# Design review: a minibinder for the DUF2063 domain-containing protein from Iodobacter

Target sequence: MDLHTWQRDLQASILTSSDQIQLPLHKGSIHREREIAIYADGYFLRLAEALQTNYPALFQILGDEDFYTLARAYLAAHPSSHPSIRWFGDQLAAFLKQEHPYAAVPIFAELAAFEWALRHTIDAADALLLTLENLQAIPSQNWALLCFKLHPSLSILSLAWNAPKVWQAIMAEQAPPAPKIHTQSYLIWRKPDLTVNWRSASPAEIHALALLASGANFSVICEGLLRYDLGDTPLAAARFLHQWIEQGLISRA

Starting binder, 86 residues: MAKKKYKVSANINPKDDPDDAYAFVDIKEGGKNRYLPAPIVEDDDGELFLEKDGGSKNRRFKLDVDEDDDGELVYSATLVKEDDDD

The two are predicted to dock like this:
């Protein structure tokens, strides 16, 4: 039995609670069911621990028993085949948004999305950063045709509820704030010192970042910002660019 | 015997349908705070409840809404039903 077949059979045993699956266990043993249960429990616990590592605030808010119930339901829908169990749970936010009873509590999906974005930020590829010195070497009248590239660690996340404030409170072991509808976009990225940062972003900033990511040059970004009440639009775009470079959001070509 | 009250963190707007909201119930287990999220539901008599569904325990709390001296809403919950979910 190869490793992939063994993994698939073990996963099926966890999901069905059945001894129908042949594993490489002792021949003719009446204890085969016990041996399958031991392997299945160990495999499930490793995946649940990986999920807990990826989603610490969600784990705290659900508690041990409810989190393991979630982990079993998720595993049933999304069997792991990724080489590293560190990536287990990358569909959890979508699962929580769609599945009863979790869909009735919107904070679950939003916490999962936020925590997964934080996790991806840690694992993102390195890139050299554009510096203000690099930009200052280019006369501003020549910026019109410049294109920029976002740092690989940057995630943009739109949330309808105050999940980041809830997350902060839970991680600080404090009472979460009351649930509140607060439609807001957030930037999440890795700073040069390898720490994770996040902040809110206005609709204008998000639109400008989307244009930049699509390959739009600076002049197209400025034009795209005219629909927002920003006053001097080229100056507003330049301030965004300056802020992004200072914060480490722009990589060098 | 007296029913235990739990602190509740909620934001119920009188203009909104309370069935569209959820709240946190502060459950103290073993000296540790646990903030249990539960949807707000309304019965036929207009009484508000918090219903924790899923996992190994289903819980129903009666939601009490009072005002403090400053006119701010204060929320508490009383456990009225708890079932093991097998």

All the structures and binding effects below were computed with a model; none was measured at the bench.

## 1. K52->I with S56->N

The first template was the starting binder. Its K52, on strand 4, formed a salt bridge with the target's D66. Its S56, in a loop, hydrogen-bonded to the target's E65. This round replaced the lysine with isoleucine and the serine with asparagine.

The pair is expected to reduce affinity greatly, so the template stayed. The model no longer found a dependable placement for the binder, which leaves no new contacts to read. Isoleucine cannot pair its charge with D66, a likely part of the loss, but the two replacements were not separated.

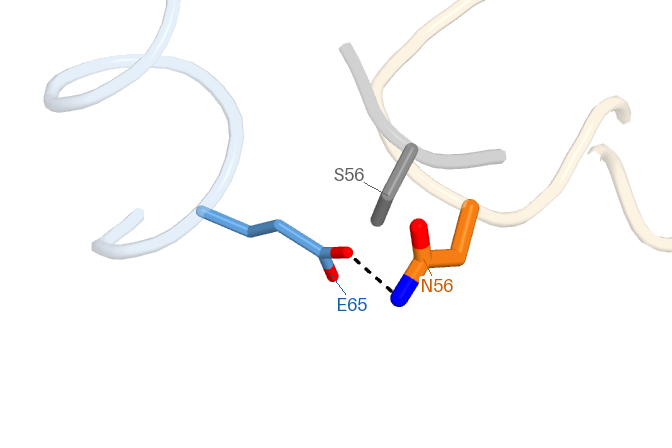
Close-up of S56->N beside target residue E65, with the old side chain gray, the new one orange and the target blue. Throughout, dashed lines are the polar contacts of just the one model drawn; some don't hold up in repeat predictions, and the text doesn't count them.

## 2. A2->S with P37->I

A2, in a loop, had no lasting contact with the target. P37, on strand 3, packed against the target's I61 and F108. The replacements were serine and isoleucine.

Predicted affinity hardly moved, and the template was kept. S2 still touched nothing steadily. I37 held F108, gave up I61 and reached V105 and P179. Nearby, binder Y22 gained a hydrogen bond to the backbone of A104 but lost I107, while binder P39 let go of A104 and V105. These gains and losses may roughly cancel.

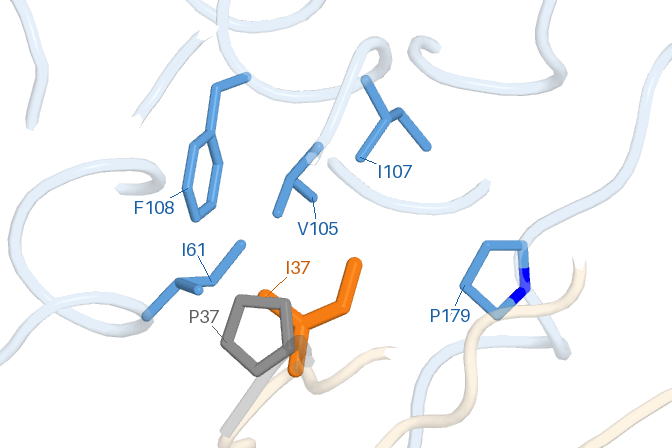
Close-up of P37->I with target residues I61, V105, I107, F108 and P179.

## 3. P37->I with G54->V

The same isoleucine was tried again on the starting binder, now beside a valine at G54, a loop glycine that only grazed the target's D66 and P101.

Again there was little predicted change, and the template stood. I37 made the same contacts as in round 2, and V54 packed on P101, Y102 and F108. Elsewhere binder K32 gained a salt bridge with D64, while binder R34 lost its own with D66. That exchange of charge pairs may be why the extra nonpolar packing brought no visible benefit.

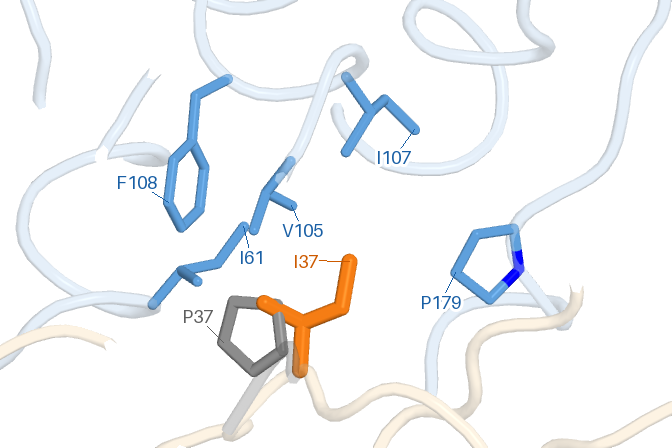
Close-up of P37->I with target residues I61, V105, I107, F108 and P179.

## 4. D20->L with Y22->F

D20, in a loop, came only lightly near the target's W161. Y22, on strand 2, lay across V105, P106, I107, W161 and P179. Leucine replaced the acid, and phenylalanine replaced the tyrosine.

The predicted affinity was about level, so the template did not change. F22 kept all five packing partners, which suggests that the ring matters more here than its hydroxyl. L20 found no steady contact.

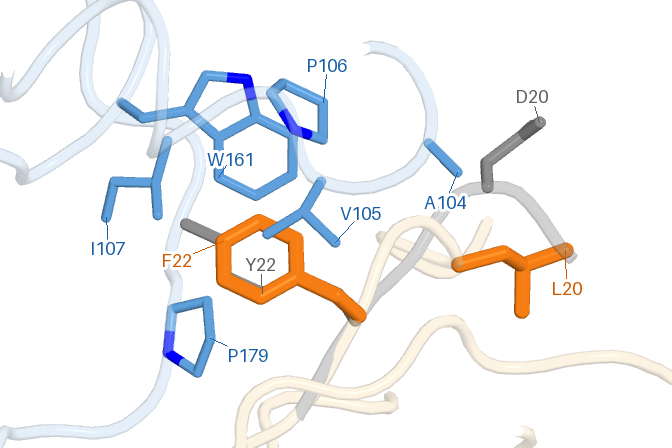
Close-up of Y22->F and D20->L with target residues A104, V105, P106, I107, W161 and P179.

## 5. R34->Y with Y35->V

These neighbors share strand 3. R34 formed a salt bridge with the target's D66 and a hydrogen bond to the backbone of L62. Y35 packed on Q174, A175 and P176. They became tyrosine and valine.

A large drop in affinity is predicted, and the template was retained. The binder's position could not be modelled reliably, so the new contacts are unknown. The loss of arginine's positive charge opposite D66 is a plausible contributor; the smaller, non-aromatic valine may be another.

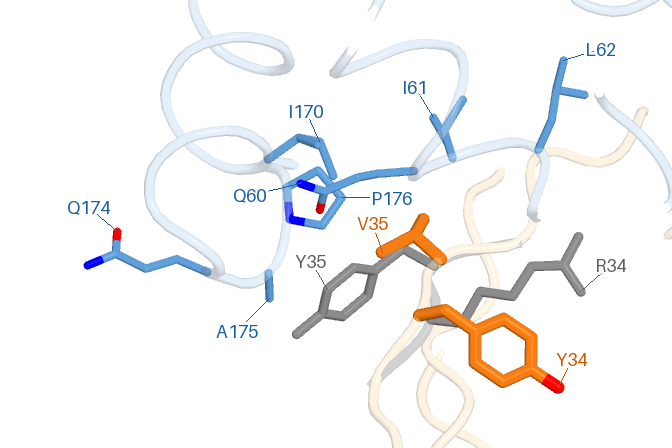
Close-up of Y35->V and R34->Y, laid onto the earlier design's pose, with target residues Q60, I61, L62, I170, Q174, A175 and P176.

## 6. A10->V, Y22->F and F24->H

Loop residue A10 skimmed the target's A178 and P179. Y22 had the broad packing described in round 4. F24, also on strand 2, packed on I61, V166, P176 and P179. The replacements were valine, phenylalanine and histidine.

Predicted affinity fell sharply, and the template remained as it was. No trustworthy pose emerged. Since Y22->F had cost nothing noticeable beside D20->L, suspicion shifts toward the other two. Histidine is more polar than phenylalanine and probably suits F24's nonpolar surroundings less well, though A10->V may share the blame.

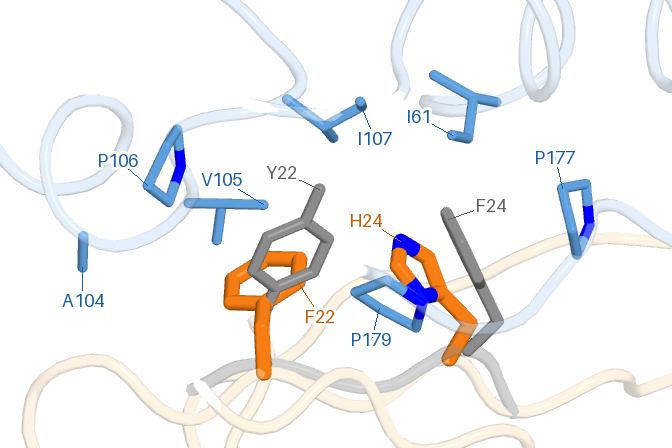
Close-up of F24->H and Y22->F, laid onto the earlier design's pose, with target residues I61, A104, V105, P106, I107, P177 and P179.

## 7. N11->D with P37->I

N11, in a loop, lightly touched the target's A178, P179 and K180. Aspartate replaced it, while P37, packed on I61 and F108, again became isoleucine.

This pair is expected to enhance affinity, and it became the new template. I37 packed on V105, F108 and P179, as before. Binder S9 now hydrogen-bonded to the backbone of P176 instead of A178. D11 remained only lightly in touch with A178 and K180. Because P37->I had twice come without a gain, the acid near K180's positive charge may have helped, but N11->D was never tested alone.

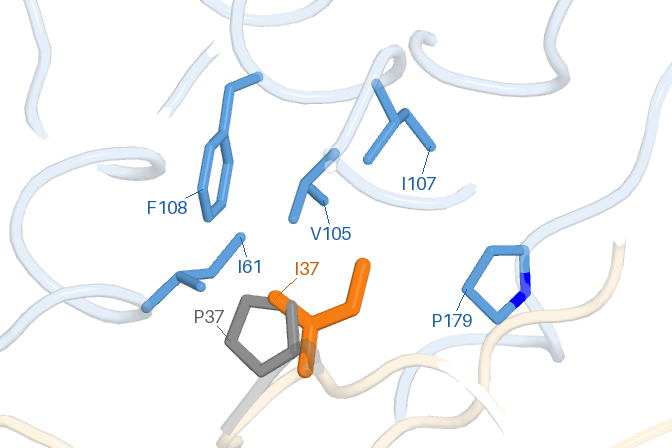
Close-up of P37->I with target residues I61, V105, I107, F108 and P179.

## 8. I37->H with K52->M

On the new template, I37 sat against the target's V105, F108 and P179, and K52 still paired with D66. Histidine and methionine took their places.

Affinity is predicted to drop heavily; the template carried on unchanged. The model lost confidence in how the binder sits. Methionine removes the charge facing D66, as isoleucine did in round 1, and histidine brings polarity to a nonpolar spot. Either could account for the fall.

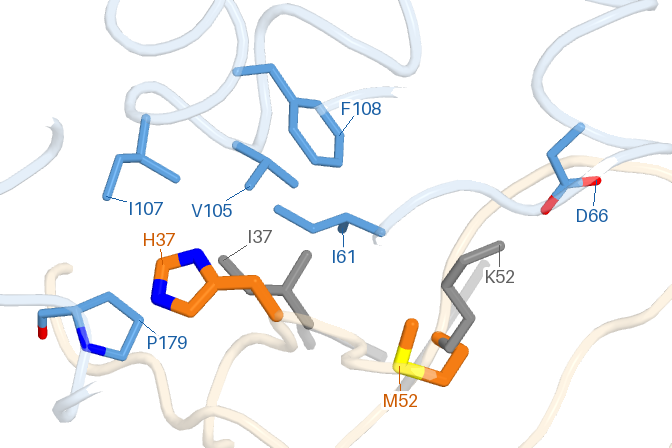
Close-up of I37->H and K52->M, laid onto the earlier design's pose, with target residues I61, D66, V105, I107, F108 and P179.

## 9. A10->W with D11->F

A10 brushed the target's A178, and D11 came near A178 and K180. Both loop residues were replaced by large aromatics, tryptophan and phenylalanine.

The pair is expected to reduce affinity by a wide margin, and the template held. The modelled pose was too uncertain to show new contacts. So much added bulk may not fit where small side chains had lain close to the target, and D11's negative charge near K180 was lost as well.

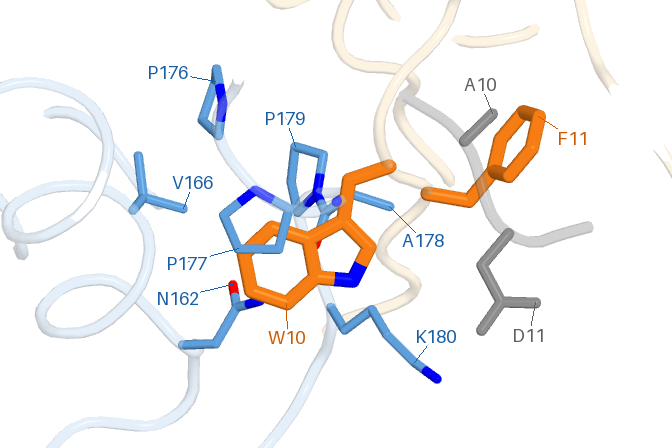
Close-up of A10->W and D11->F, laid onto the earlier design's pose, with target residues N162, V166, P176, P177, A178, P179 and K180.

## 10. Y22->M with G54->A

In this template Y22 hydrogen-bonded to the backbone of the target's A104 and packed on V105, P106, W161 and P179. G54 barely met P101. They became methionine and alanine.

Predicted affinity fell, so the template was kept. M22 held the four packing partners but lost the hydrogen bond, and A54 packed on P101. Methionine has no aromatic ring, which may matter against this surface; the pairing with G54->A leaves that unproven.

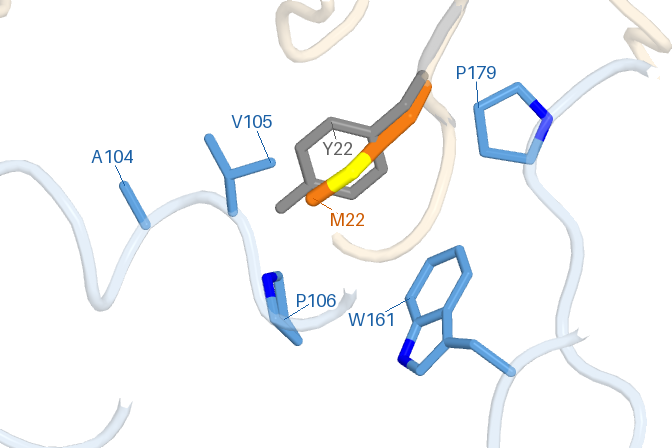
Close-up of Y22->M with target residues A104, V105, P106, W161 and P179.

## 11. K32->R with N33->K

On strand 3, K32 packed on the target's F59 and formed a salt bridge with D64. N33 hydrogen-bonded to the backbone of L62 and packed on L62 and G63. Arginine and lysine replaced them.

Predicted affinity rose, and this design became the template. R32 preserved the salt bridge, while K33 merely approached Q60, losing the asparagine's contacts. Next door, R34 gained a hydrogen bond to the backbone of I61, and Y35 paired backbone to backbone with Q60. Added positive charge near the target's acidic D64, E65 and D66 may help, though the credit cannot be divided.

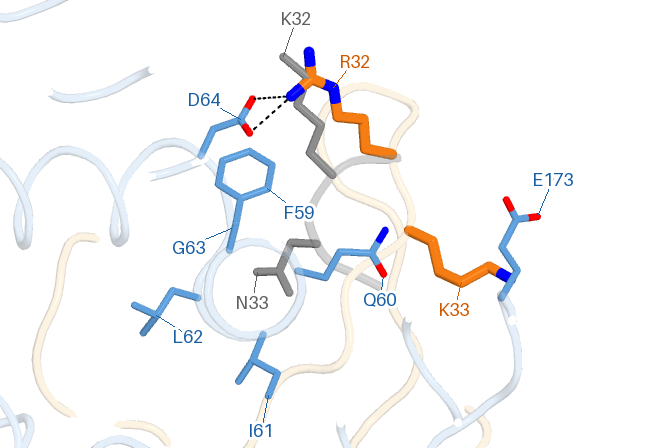
Close-up of K32->R and N33->K with target residues F59, Q60, I61, L62, G63, D64 and E173.

## 12. D20->L, Y22->F and P39->Q

D20 lay loosely near the target's W161. Y22 hydrogen-bonded to the backbone of A104 and packed on V105, P106, W161 and P179. P39, on strand 3, had no steady contact. Leucine, phenylalanine and glutamine came in together.

The trio is expected to enhance affinity, and it was carried forward as the template. L20 packed on P106 and W161, and F22 kept its packing without the hydrogen bond. Q39 touched nothing lasting. Leucine's nonpolar side chain suits its new neighbors better than an acid would, a likely source of gain. Still, the first two replacements had made little difference in round 4, so the changed background or Q39 may matter too.

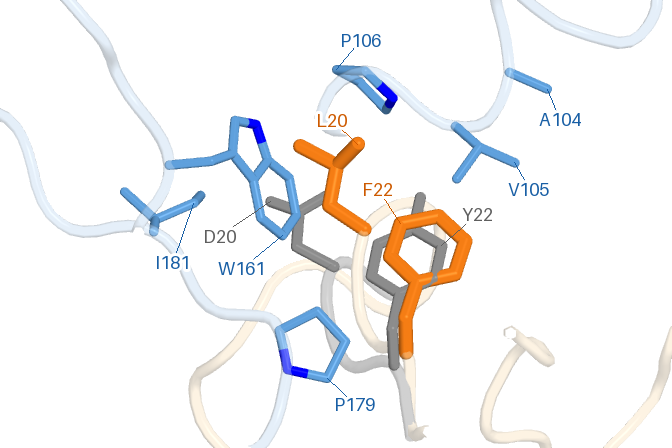
Close-up of Y22->F and D20->L, with the old binder laid onto the new pose, and target residues A104, V105, P106, W161, P179 and I181.

## 13. N13->D with G54->V

Neither loop residue had a steady contact with the target. Aspartate replaced N13, and valine replaced G54.

No real change in affinity is predicted, and the template stayed in place. D13 came only lightly near K180. V54 packed on P101, Y102 and F108, as it had in round 3, again without a visible return. The contacts do not explain why.

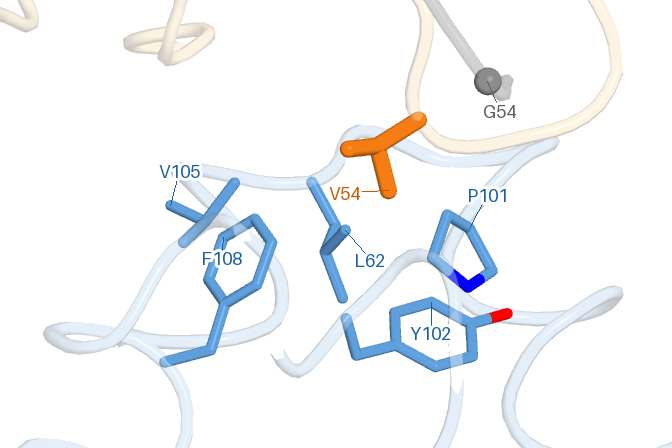
Close-up of G54->V with target residues L62, P101, Y102, V105 and F108.

## 14. A10->M with L36->I

A10 grazed the target's A178, and L36, on strand 3, grazed I61. Methionine and isoleucine replaced them.

The change is expected to reduce affinity, and the template was not replaced. Neither newcomer made a steady contact. Binder L20 also lost its packing on P106 and W161. That lost nonpolar contact may explain the decline, but which replacement caused it is unclear.

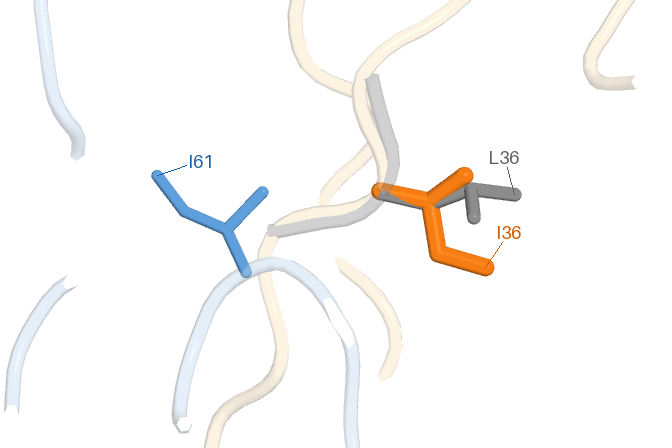
Close-up of L36->I with target residue I61.

## 15. G54->V with S56->P

G54 had no firm contact, while S56 hydrogen-bonded to the target's E65. Valine and proline were put in their places.

Predicted affinity was essentially unchanged; the template continued. V54 packed on F108, and P56 on D66 and T69. The serine's hydrogen bond disappeared, so new packing may have made up for it.

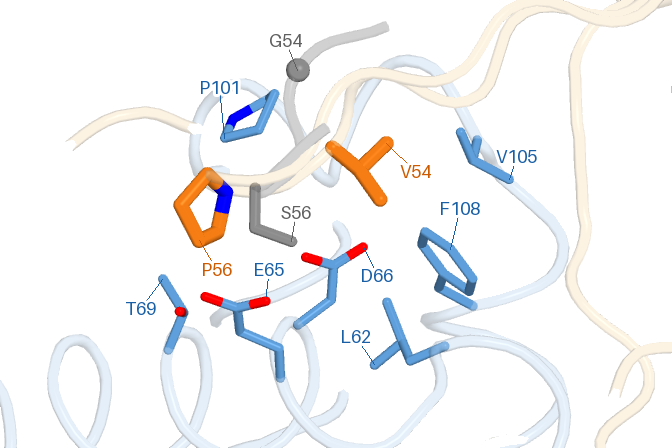
Close-up of S56->P and G54->V with target residues L62, E65, D66, T69, P101, V105 and F108.

## 16. D19->E with S56->A

D19, in a loop, scarcely reached the target's A104. S56 again held its hydrogen bond to E65. The replacements were glutamate and alanine.

The model sees little difference in affinity, so the template was left alone. E19 stayed as remote as the aspartate. A56 packed on E65, and its backbone hydrogen-bonded to D66. That may compensate for the lost serine hydroxyl.

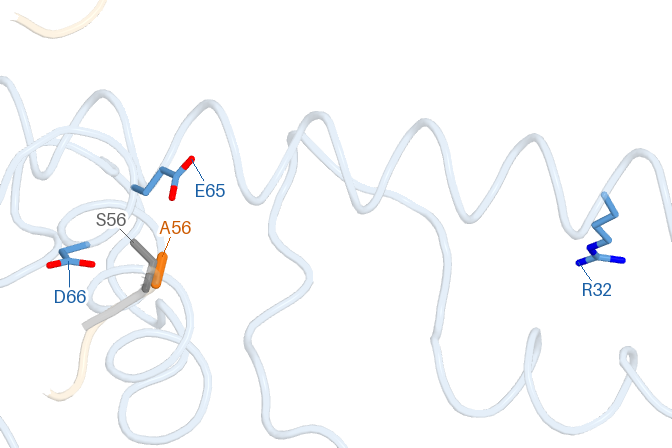
Close-up of S56->A with target residues R32, E65 and D66.

## 17. L20->E with F22->Y

L20 packed on the target's P106 and W161; F22 covered V105, P106, W161 and P179. Glutamate replaced the leucine, and tyrosine returned at position 22.

Predicted affinity fell steeply, and the template was retained. Y22 recovered its hydrogen bond to the backbone of A104, but both residues lost P106. A charged glutamate is probably a poor match for this nonpolar patch, although the two changes were not tested apart.

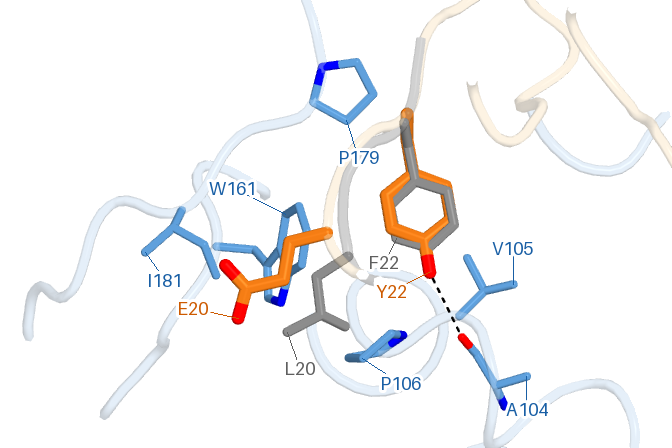
Close-up of F22->Y and L20->E with target residues A104, V105, P106, W161 and P179, plus I181.

## 18. A10->P with D11->P

A10 lay lightly against the target's A178, whereas D11 now formed a salt bridge with K180. Proline replaced both.

This pair is expected to reduce affinity, so the template was unchanged. P10 packed on A178, but P11 had no steady contact. S9's hydrogen bond to the backbone of P176 and L20's packing also vanished. Losing the negative charge opposite K180 is a reasonable partial explanation.

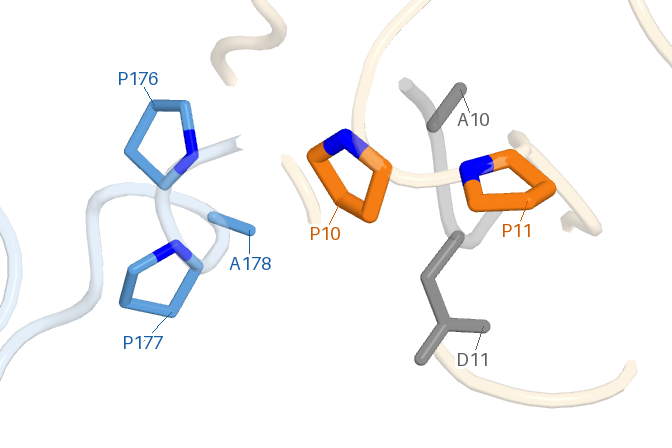
Close-up of A10->P and D11->P, with the old binder laid onto the new pose, and target residues P176, P177 and A178.

## The best design

The design from round 12 remained the best. It carries N11->D, D20->L, Y22->F, K32->R, N33->K, P37->I and P39->Q, and its predicted affinity is far above that of the starting binder.

Best binder: MAKKKYKVSADINPKDDPDLAFAFVDIKEGGRKRYLIAQIVEDDDGELFLEKDGGSKNRRFKLDVDEDDDGELVYSATLVKEDDDD

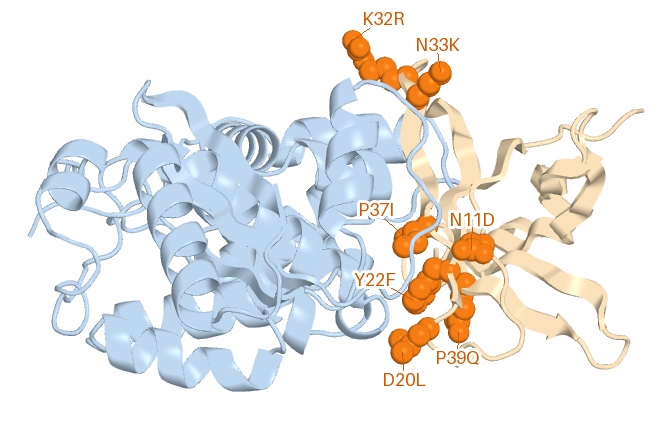
The whole final complex, with the target pale blue, the binder pale orange and the side chains that differ from the start shown as orange spheres.

## What this target wants from a binder

The predictions favor a nonpolar face on the binder against the target's V105, P106, F108, W161, P176 and P179. Position 22 should be aromatic: phenylalanine and tyrosine both served, while methionine came with a loss. Phenylalanine at 24 and isoleucine at 37 suit this surface, and leucine at 20 extends it. Histidine at 24 or 37 and glutamate at 20 each appeared in a sharply weaker pair or trio, so polar or charged groups there are best avoided.

Beside that face, the target's D64, E65 and D66 call for positive charge. Keep K52 and R34, and favor arginine at 32 with lysine at 33, a pair tested only together. Both replacements of K52 accompanied large predicted losses. Near K180, an acid at position 11 looks useful. Position 10 is best left as alanine, since valine, tryptophan, methionine and proline all came with losses, though never alone.

Some positions offer less. Valine at 54 repeatedly added packing without a predicted gain, and serine at 56 could become alanine or proline with little change. A new contact, then, is not in itself a reason to expect tighter binding.